Biochemist: The target is a clan AA aspartic protease from candidate-phyla bacteria, possibly just one domain.

Target sequence: MKRHTSHFDPSSGVILVEADIHGRIIAKSRLVFDTGATFCMLPWKLIDQVGIEIDQKDTIQTTTASGIETSPIVTIPRMSVLGYTVENVSCIVRDLPAMSGVDGLLGISFLKYFRVTLDFYKGHLVLAQRTTSSLDTYSFKLK

Starting minibinder: SSYRRALLRRGLPILERARREPGGSAAAFYLKVFREAEKEGDEERQVSAVEQAFRRKPELYEEFLRS

Backbone model:
């Protein structure tokens, strides 16, 4: 089983990873690891950059300090993090408040396919796939 | 209100143009939201859609203010 590790400063308050986002082209994005996010979240500029088509029927509404905000939900064909690639990742298109070096969120819509290990003593985020089996293959294909 | 009418009168054409330009995905999306609200007769959501588009693309809002 291959282990793929990102290192982070345990005192920093954030865990950043780099992701490759695939559309018509591939662009890199720096995402905050966030198990509290049901969907990954990507900024509008990145969606334009990689050329993701938006189906305006899939939306989500979020209450913000300035009122109700409507955001599209898109399907990213391929998304790669730490050497693993997941197909058809559901993402919200939304800009986060300005934050140095952060573009979006890496959420459950990507993470649910992995064993995820955090070690705050060593500052390690590790992604690992379960031992490959026919059940795992069938579950992935039933979508 | 006169602001809301201005937003729809002068702001909407800005979004119509912007959706066809590079970086136009947000304008295109919120125009679709606007059209759905229009079919439902929901003026509040029509105005909100234009405002949200401008929030995502502040340069368009600056253009609206100058117009």
């Amino acid at each position: 089983m291959k282990r793929h590790t990102s290192h982070f400063d345990p005192s920093s308050g954030v865990i950043l990873v780099e992701a490759d986002i695939h559309g018509r082209i591939i662009a890199k994005s720096r995402l905050v690891f966030d198990t509290g996010a049901t969907f990954c979240m990507l900024p509008w500029k990145l969606i334009d950059q990689v050329g993701i088509e938006i189906d305006q029927k899939d939306t989500i509404q979020t209450t913000t300090a300035s009122g109700i905000e409507t955001s599209p939900i898109v399907t990213i064909p391929r998304m790669s993090v730490l050497g693993y690639t997941v197909e058809n990742v559901s993402c919200i298109v939304r800009d986060l408040p300005a934050m140095s070096g952060v573009d979006g969120l890496l959420g459950i819509s990507f993470l649910k396919y992995f064993r995820v290990t955090l070690d705050f003593y060593k500052g390690h985020l590790v992604l690992a796939q379960r031992t490959t089996s026919s059940l795992d293959t069938y579950s992935f294909k039933l979508k | 209100s006169s602001y809301r009418r201005a937003l729809l009168r002068r702001g909407l054409p800005i979004l119509e143009r912007a959706r066809r330009e590079p970086g136009g995905s947000a304008a295109a999306f919120y125009l679709k939201v606007f059209r759905e609200a229009e079919k439902e007769g929901d003026e509040e959501r029509q105005v909100s859609a234009v405002e949200q588009a401008f929030r995502r693309k502040p340069e368009l809002y600056e253009e609206f203010l100058r117009s």

Structural biologist: All structures and binding outcomes here are computed from modeled interfaces, not measured.

Biochemist: The first step makes S25G and Q46M in the binder. What do the original residues touch?

Structural biologist: Ser25, in helix 2, rests against target Trp44 and hydrogen-bonds to Asp48. Gln46, in helix 3, has no stable contact. The variant is predicted to bind much more weakly, with no reliable placement on the target. Glycine lacks serine's hydroxyl and may loosen the helix, though Q46M could contribute.

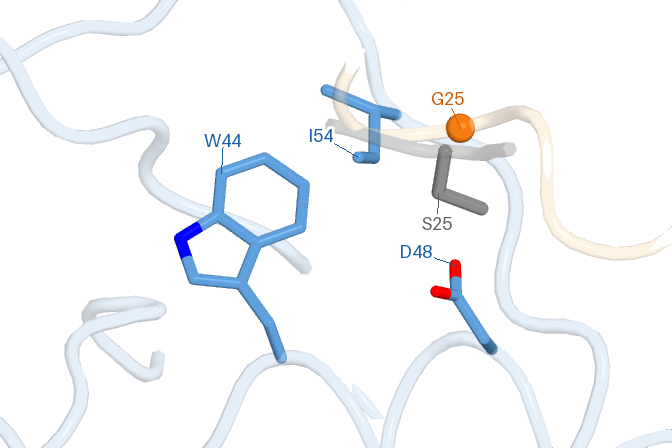
S25G near target Trp44 and Asp48, with old side chains gray, new ones orange and target residues blue. Here and below, any dashes link polar atoms that lie close in one sampled model; the description keeps to bonds found in a majority of the models.

Biochemist: What about G24L with F29M?

Structural biologist: The binder's loop residue Gly24 only grazes target Asp48, while Phe29, in helix 2, nestles among target Trp44, Gln56, Thr59, Thr70, Ser71 and Pro72. This pair is predicted to be strongly deleterious, and the binding position becomes uncertain. Flexible methionine may replace a flat ring poorly, or the loop may need glycine.

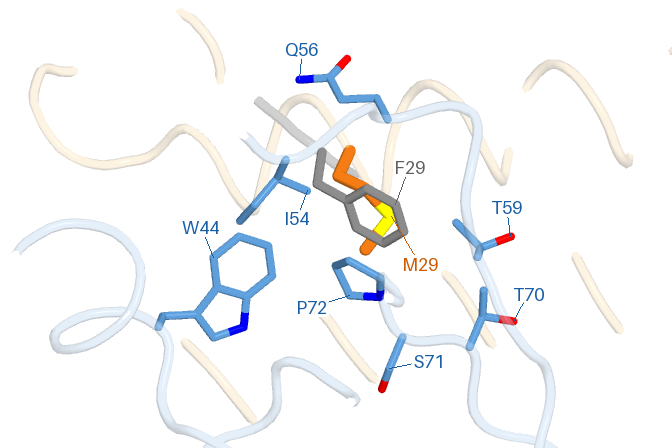
F29M among target Trp44, Thr70 and Pro72.

Biochemist: And A26W with F29Y?

Structural biologist: Ala26 lies against target Trp44, beside Phe29 in its pocket. The design is predicted to bind more weakly, without a dependable pose. Both mutations add bulk, so crowding is plausible.

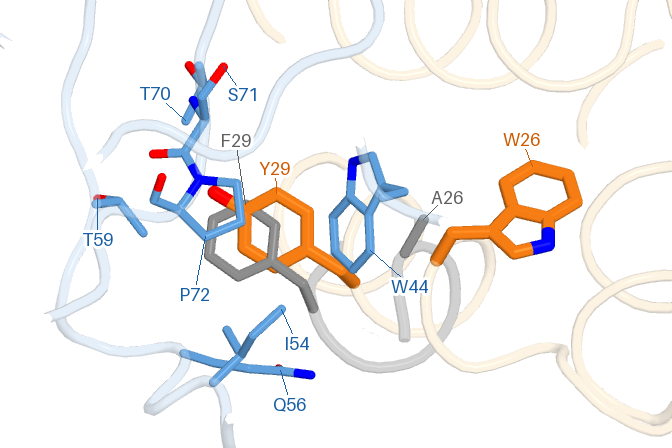
F29Y and A26W by target Trp44 and Pro72.

Biochemist: Next come A26P and K32L, both in helix 2.

Structural biologist: Ala26 meets target Trp44, and Lys32 leans on target Gln56. The prediction is much weaker binding, with no trustworthy arrangement. Proline could disturb the backbone, and leucine may suit the polar glutamine less well.

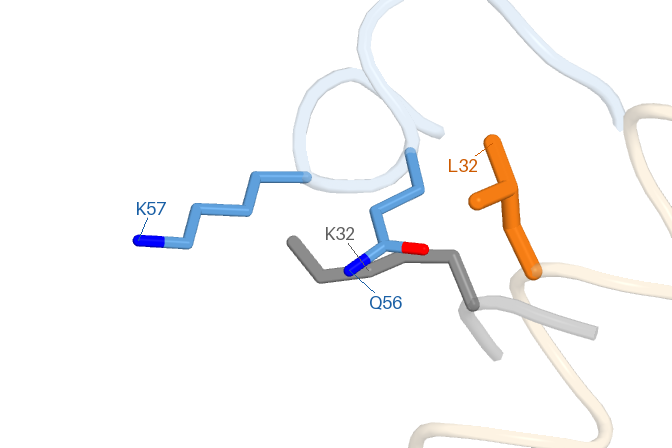
K32L beside target Gln56 and Lys57.

Biochemist: How does A26L do with F29M?

Structural biologist: Both original residues touch target Trp44. The combination is predicted to be strongly deleterious, and its placement is unresolved. Hydrophobic character alone seems insufficient here, so shape probably matters. The starting design remains the reference.

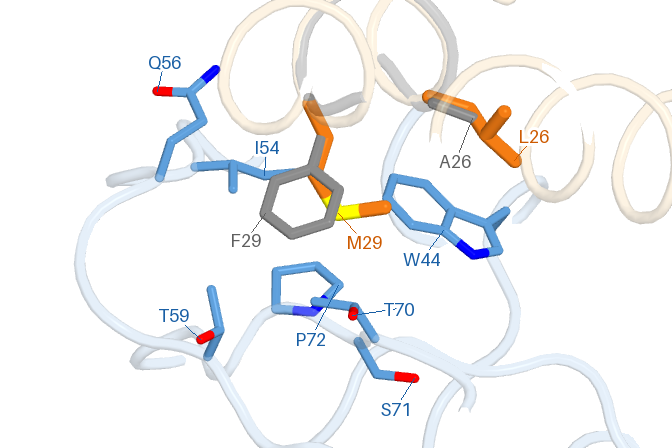
F29M and A26L overlaid on the earlier pose, near target Trp44 and Pro72.

Biochemist: What happens with R55L and R56A, in helix 3?

Structural biologist: Arg55 just brushes target Ser66. Arg56 lies against Trp44 and Glu69, forming a salt bridge with the latter. The variant is predicted to bind much more tightly and becomes the reference.

Leu55 now meets target Asp95, and Ala56 keeps the Trp44 contact. Binder Val33 reaches Thr70, and Phe29 gains a backbone hydrogen bond to target Gln56, while Ser25 loses its backbone bond to Asp48. Removing long, charged side chains may let the helices settle better, outweighing the salt bridge, but neither mutation can be credited alone.

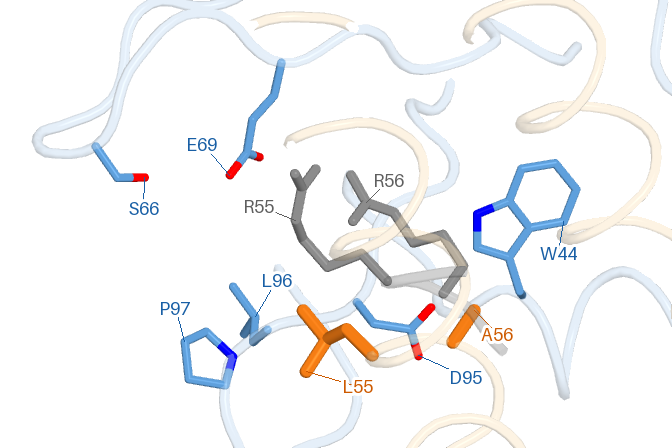
R56A and R55L near target Trp44, Glu69 and Asp95.

Biochemist: On that background, what about F29S and K32G?

Structural biologist: Phe29 fills its pocket, now also touching target Ile54, and Lys32 rests on target Gln56. Binding is predicted to be far weaker, with no clear pose. Such small replacements probably give up much of the contact surface, and glycine may destabilize the helix.

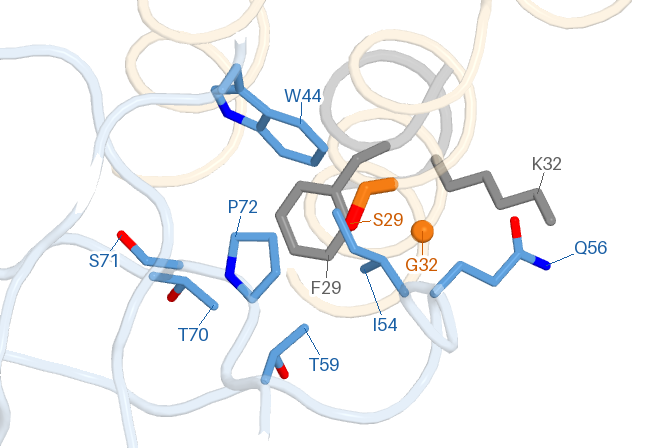
F29S and K32G near target Trp44, Gln56 and Pro72.

Biochemist: And Q52E with A56V?

Structural biologist: Gln52, in helix 3, touches target Glu69 and hydrogen-bonds to the Thr70 backbone. Ala56 sits against Trp44. These mutations are predicted to be deleterious.

Glu52 keeps those contacts and adds a bond to Thr70, and Val56 still meets Trp44. Ser25 regains its backbone bond, but Phe29 loses its own, Val33 leaves Thr70, and binder Ser48 loses a hydrogen bond to the target's Ile68 backbone. A negative charge beside Glu69, or valine's branching, may shift the fit.

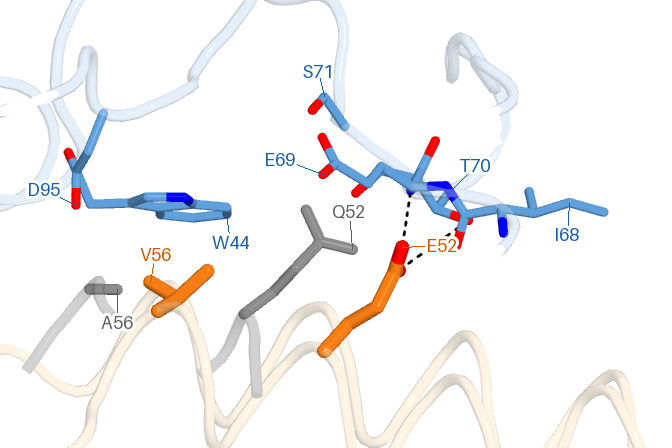
Q52E and A56V near target Trp44, Glu69 and Thr70.

Biochemist: What do F29W and Y30Q do?

Structural biologist: Next to Phe29 in its pocket, Tyr30 lies against target Trp44 and hydrogen-bonds to the Thr70 backbone. The design is predicted to bind much more weakly. Trp29 stays in the pocket and bonds to that backbone itself, but Gln30 hardly reaches Thr70, and Gln52 loses its bond there. The new bond apparently cannot offset these losses, including Tyr30's ring against Trp44.

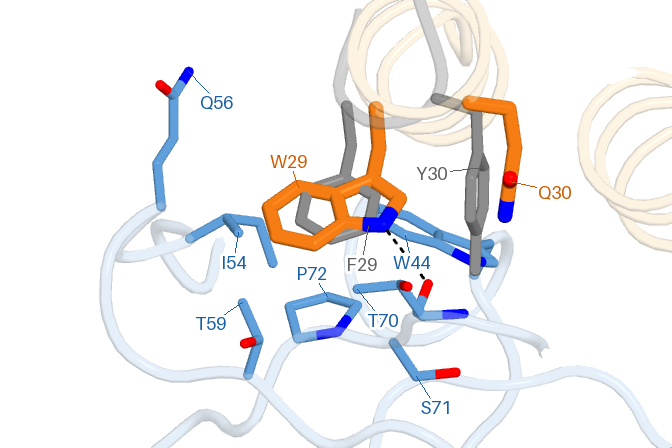
F29W and Y30Q near target Trp44 and Thr70.

Biochemist: How about A26R with R45Q?

Structural biologist: Ala26 contacts target Trp44, while Arg45, in helix 3, skims Gln61 and Thr70. A strongly deleterious effect is predicted, and the pose is uncertain. Arginine may be too large beside Trp44, although position 26 never changes alone in these comparisons.

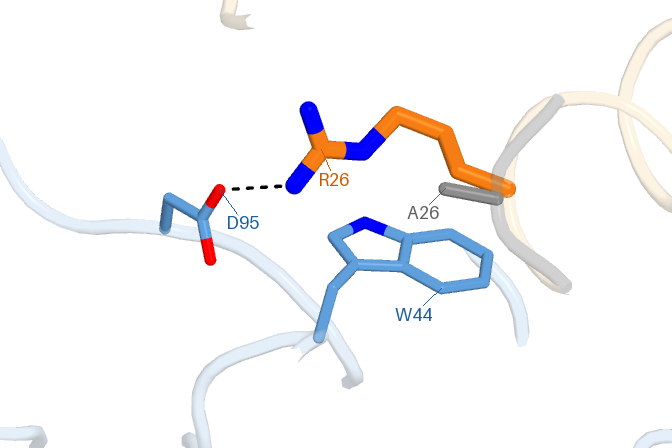
A26R near target Trp44 and Asp95.

Biochemist: Now S25T with Q52F.

Structural biologist: Ser25 touches target Trp44 and bonds to Asp48, and Gln52 bonds to the Thr70 backbone. The variant is predicted to bind far more weakly. The binder shifts: Thr25 has no lasting contact, Phe52 lies against target Arg94, and Phe29 leaves Ile54 and Gln56. Phenylalanine cannot supply glutamine's hydrogen bond, and threonine's extra methyl may fit poorly.

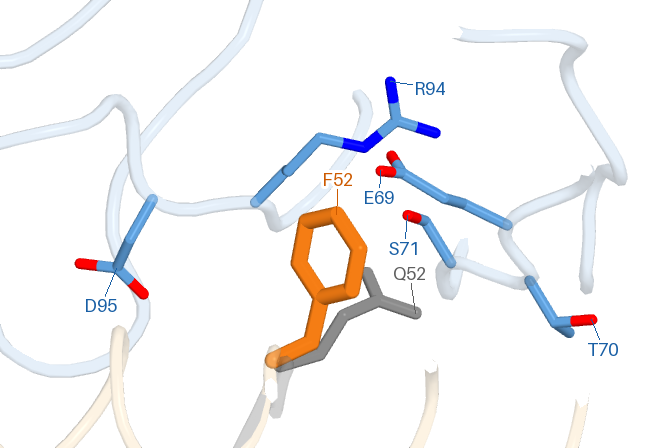
Q52F near target Glu69, Thr70 and Arg94.

Biochemist: What about G23N and F29L?

Structural biologist: Gly23, in the loop, is at the fringe of target Asp48, and Phe29 occupies the pocket. Predicted binding drops sharply, leaving no credible pose. Leucine may not match the ring's shape, though the loop change could also matter.

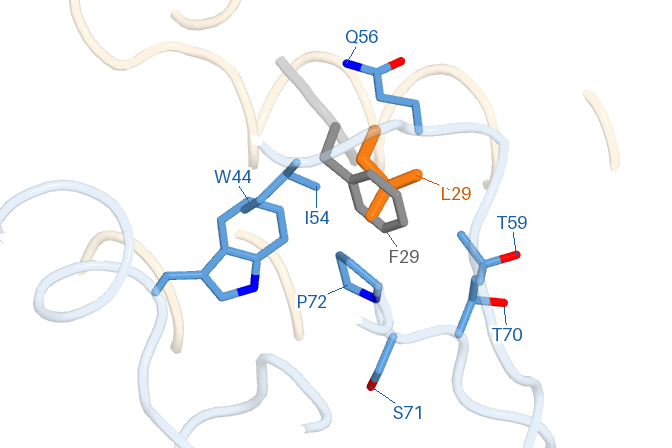
F29L among target Trp44, Thr70 and Pro72.

Biochemist: And F29L paired with K32L?

Structural biologist: Both original residues contact target Gln56. This too is predicted to be strongly deleterious, with uncertain placement. The shared F29L is a suspect, but K32L also appears in an earlier weakened variant.

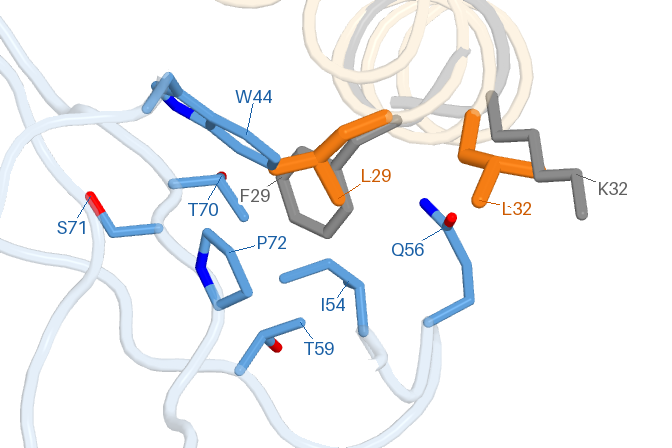
F29L and K32L overlaid on the earlier pose, near target Trp44 and Gln56.

Biochemist: What follows from Y30I and Q52L?

Structural biologist: Tyr30 and Gln52 both hydrogen-bond to the target's Thr70 backbone. The design is predicted to bind much more weakly and cannot be placed reliably. Neither new side chain can hydrogen-bond, which may leave that strand without polar partners.

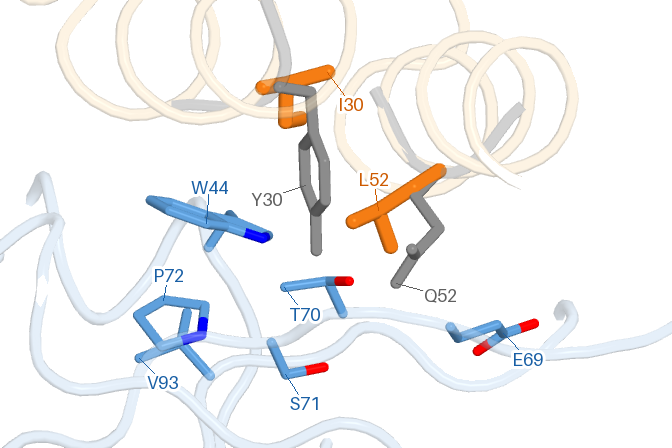
Q52L and Y30I overlaid on the earlier pose, near target Trp44, Glu69 and Thr70.

Biochemist: Then A53L and Y61R?

Structural biologist: Ala53, in helix 3, and Tyr61, in helix 4, make no consistent target contact. The pair is predicted to be beneficial and becomes the reference. The new residues make none either. Tyr30 trades its Thr70 bond for one to Trp44, and Phe29 loses its Ile54 contact and its backbone bond to Gln56. These contacts don't explain the gain, which might come from the binder's internal packing.

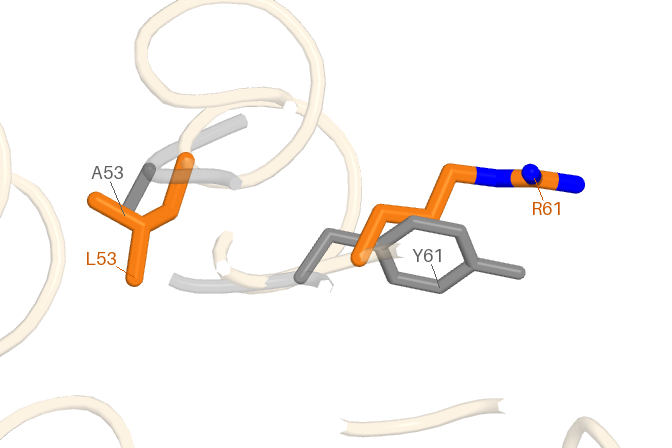
A53L and Y61R, with no target residue close enough to draw.

Biochemist: From there, what about F29Y and A56R?

Structural biologist: Phe29 is in its pocket, and Ala56 touches target Trp44. Much weaker binding is predicted. Tyr29 bonds to the target's Ser71 backbone and touches Ile54 but leaves Gln56, while Arg56 reaches Trp44, Lys45 and Asp95. The added hydroxyl or the long arginine may disturb the fit despite these new contacts.

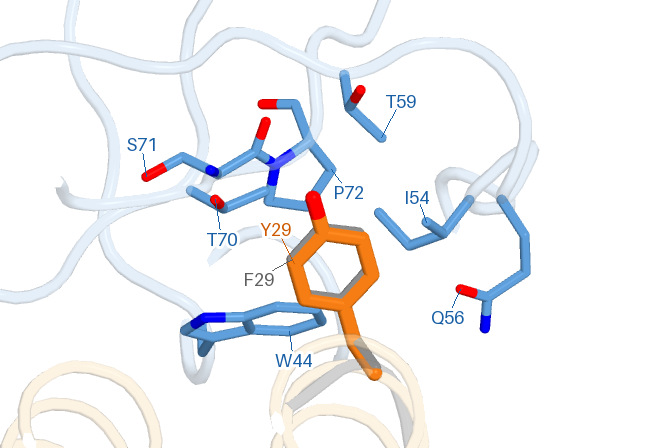
F29Y among target Trp44, Ser71 and Pro72.

Biochemist: And R45M with A56G?

Structural biologist: In this reference, Arg45 rests on target Ile68 and Ala56 on Trp44. The variant is predicted to bind more weakly. Met45 keeps Ile68, and Leu55 gains Pro97, but Gly56 leaves Trp44 and only brushes Asp95. Alanine's methyl may help both that contact and the helix, though R45M cannot be excluded.

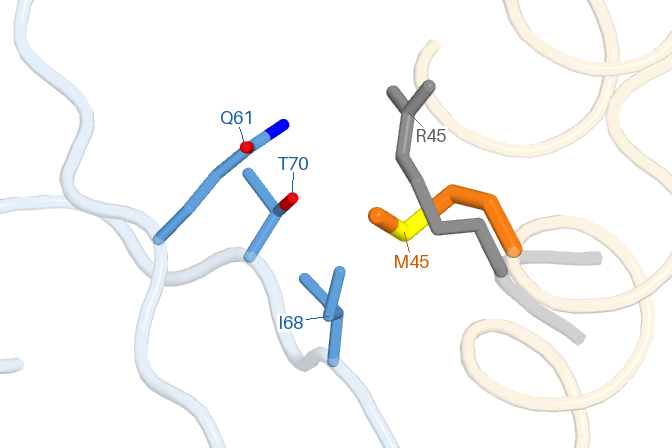
R45M near target Gln61, Ile68 and Thr70.

Biochemist: What about S48Q with A56R?

Structural biologist: Ser48, in helix 3, bonds to the target's Ile68 backbone, and Ala56 meets Trp44. Together the mutations are predicted to be strongly deleterious.

Gln48 makes no stable contact, and Leu55 leaves Asp95. Arg56 restores the Glu69 salt bridge, Ser25 regains its backbone bond, and Tyr30 switches its bond from Trp44 back to Thr70. Both longer side chains may hinder a close approach, and the salt bridge apparently does not compensate.

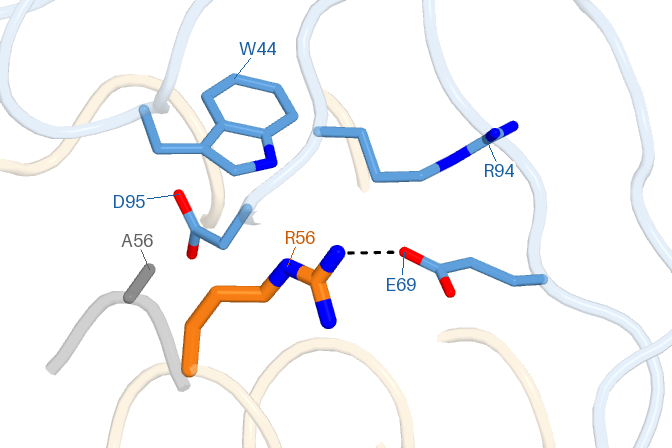
A56R near target Trp44, Glu69 and Asp95.

Biochemist: Which design comes out best overall?

Structural biologist: The one carrying A53L, R55L, R56A and Y61R. It is predicted to bind much more tightly than the start, with a confidently modeled interface.

Final sequence: SSYRRALLRRGLPILERARREPGGSAAAFYLKVFREAEKEGDEERQVSAVEQLFLAKPELREEFLRS

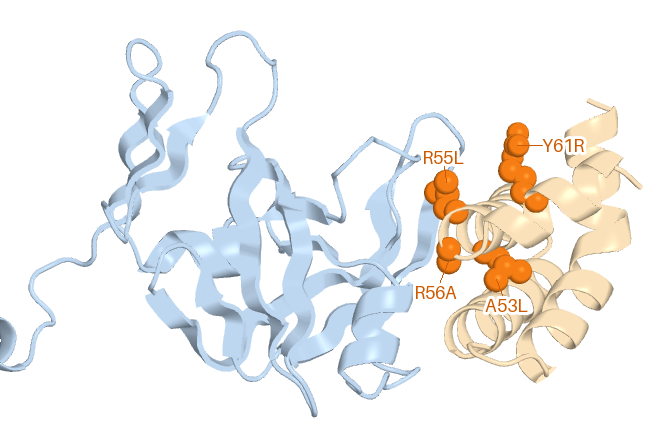
The final complex, with the target pale blue, the binder pale orange and changed side chains as orange spheres.

Biochemist: So what does this target want from a binder?

Structural biologist: The predictions favor close packing around target Trp44 and along the strand from Ile68 to Pro72. On binder helix 2, that means phenylalanine at 29 for the pocket, tyrosine at 30 and a small alanine at 26 against Trp44, and serine at 25 to bond with Asp48. Lys32 and Val33 cover target Gln56 and Thr70.

On helix 3, they favor Arg45 and a short, polar Ser48 at target Ile68, neutral Gln52 beside Glu69, Leu55 by Asp95, and alanine at 56 against Trp44. Leu53 and Arg61 seem to help indirectly as a pair.

They disfavor replacing Phe29, even with another aromatic, enlarging Ala26, stripping polar groups from 25, 30 or 52, and restoring Arg56 for its salt bridge. Because the mutations come in pairs, each single-position preference remains an inference.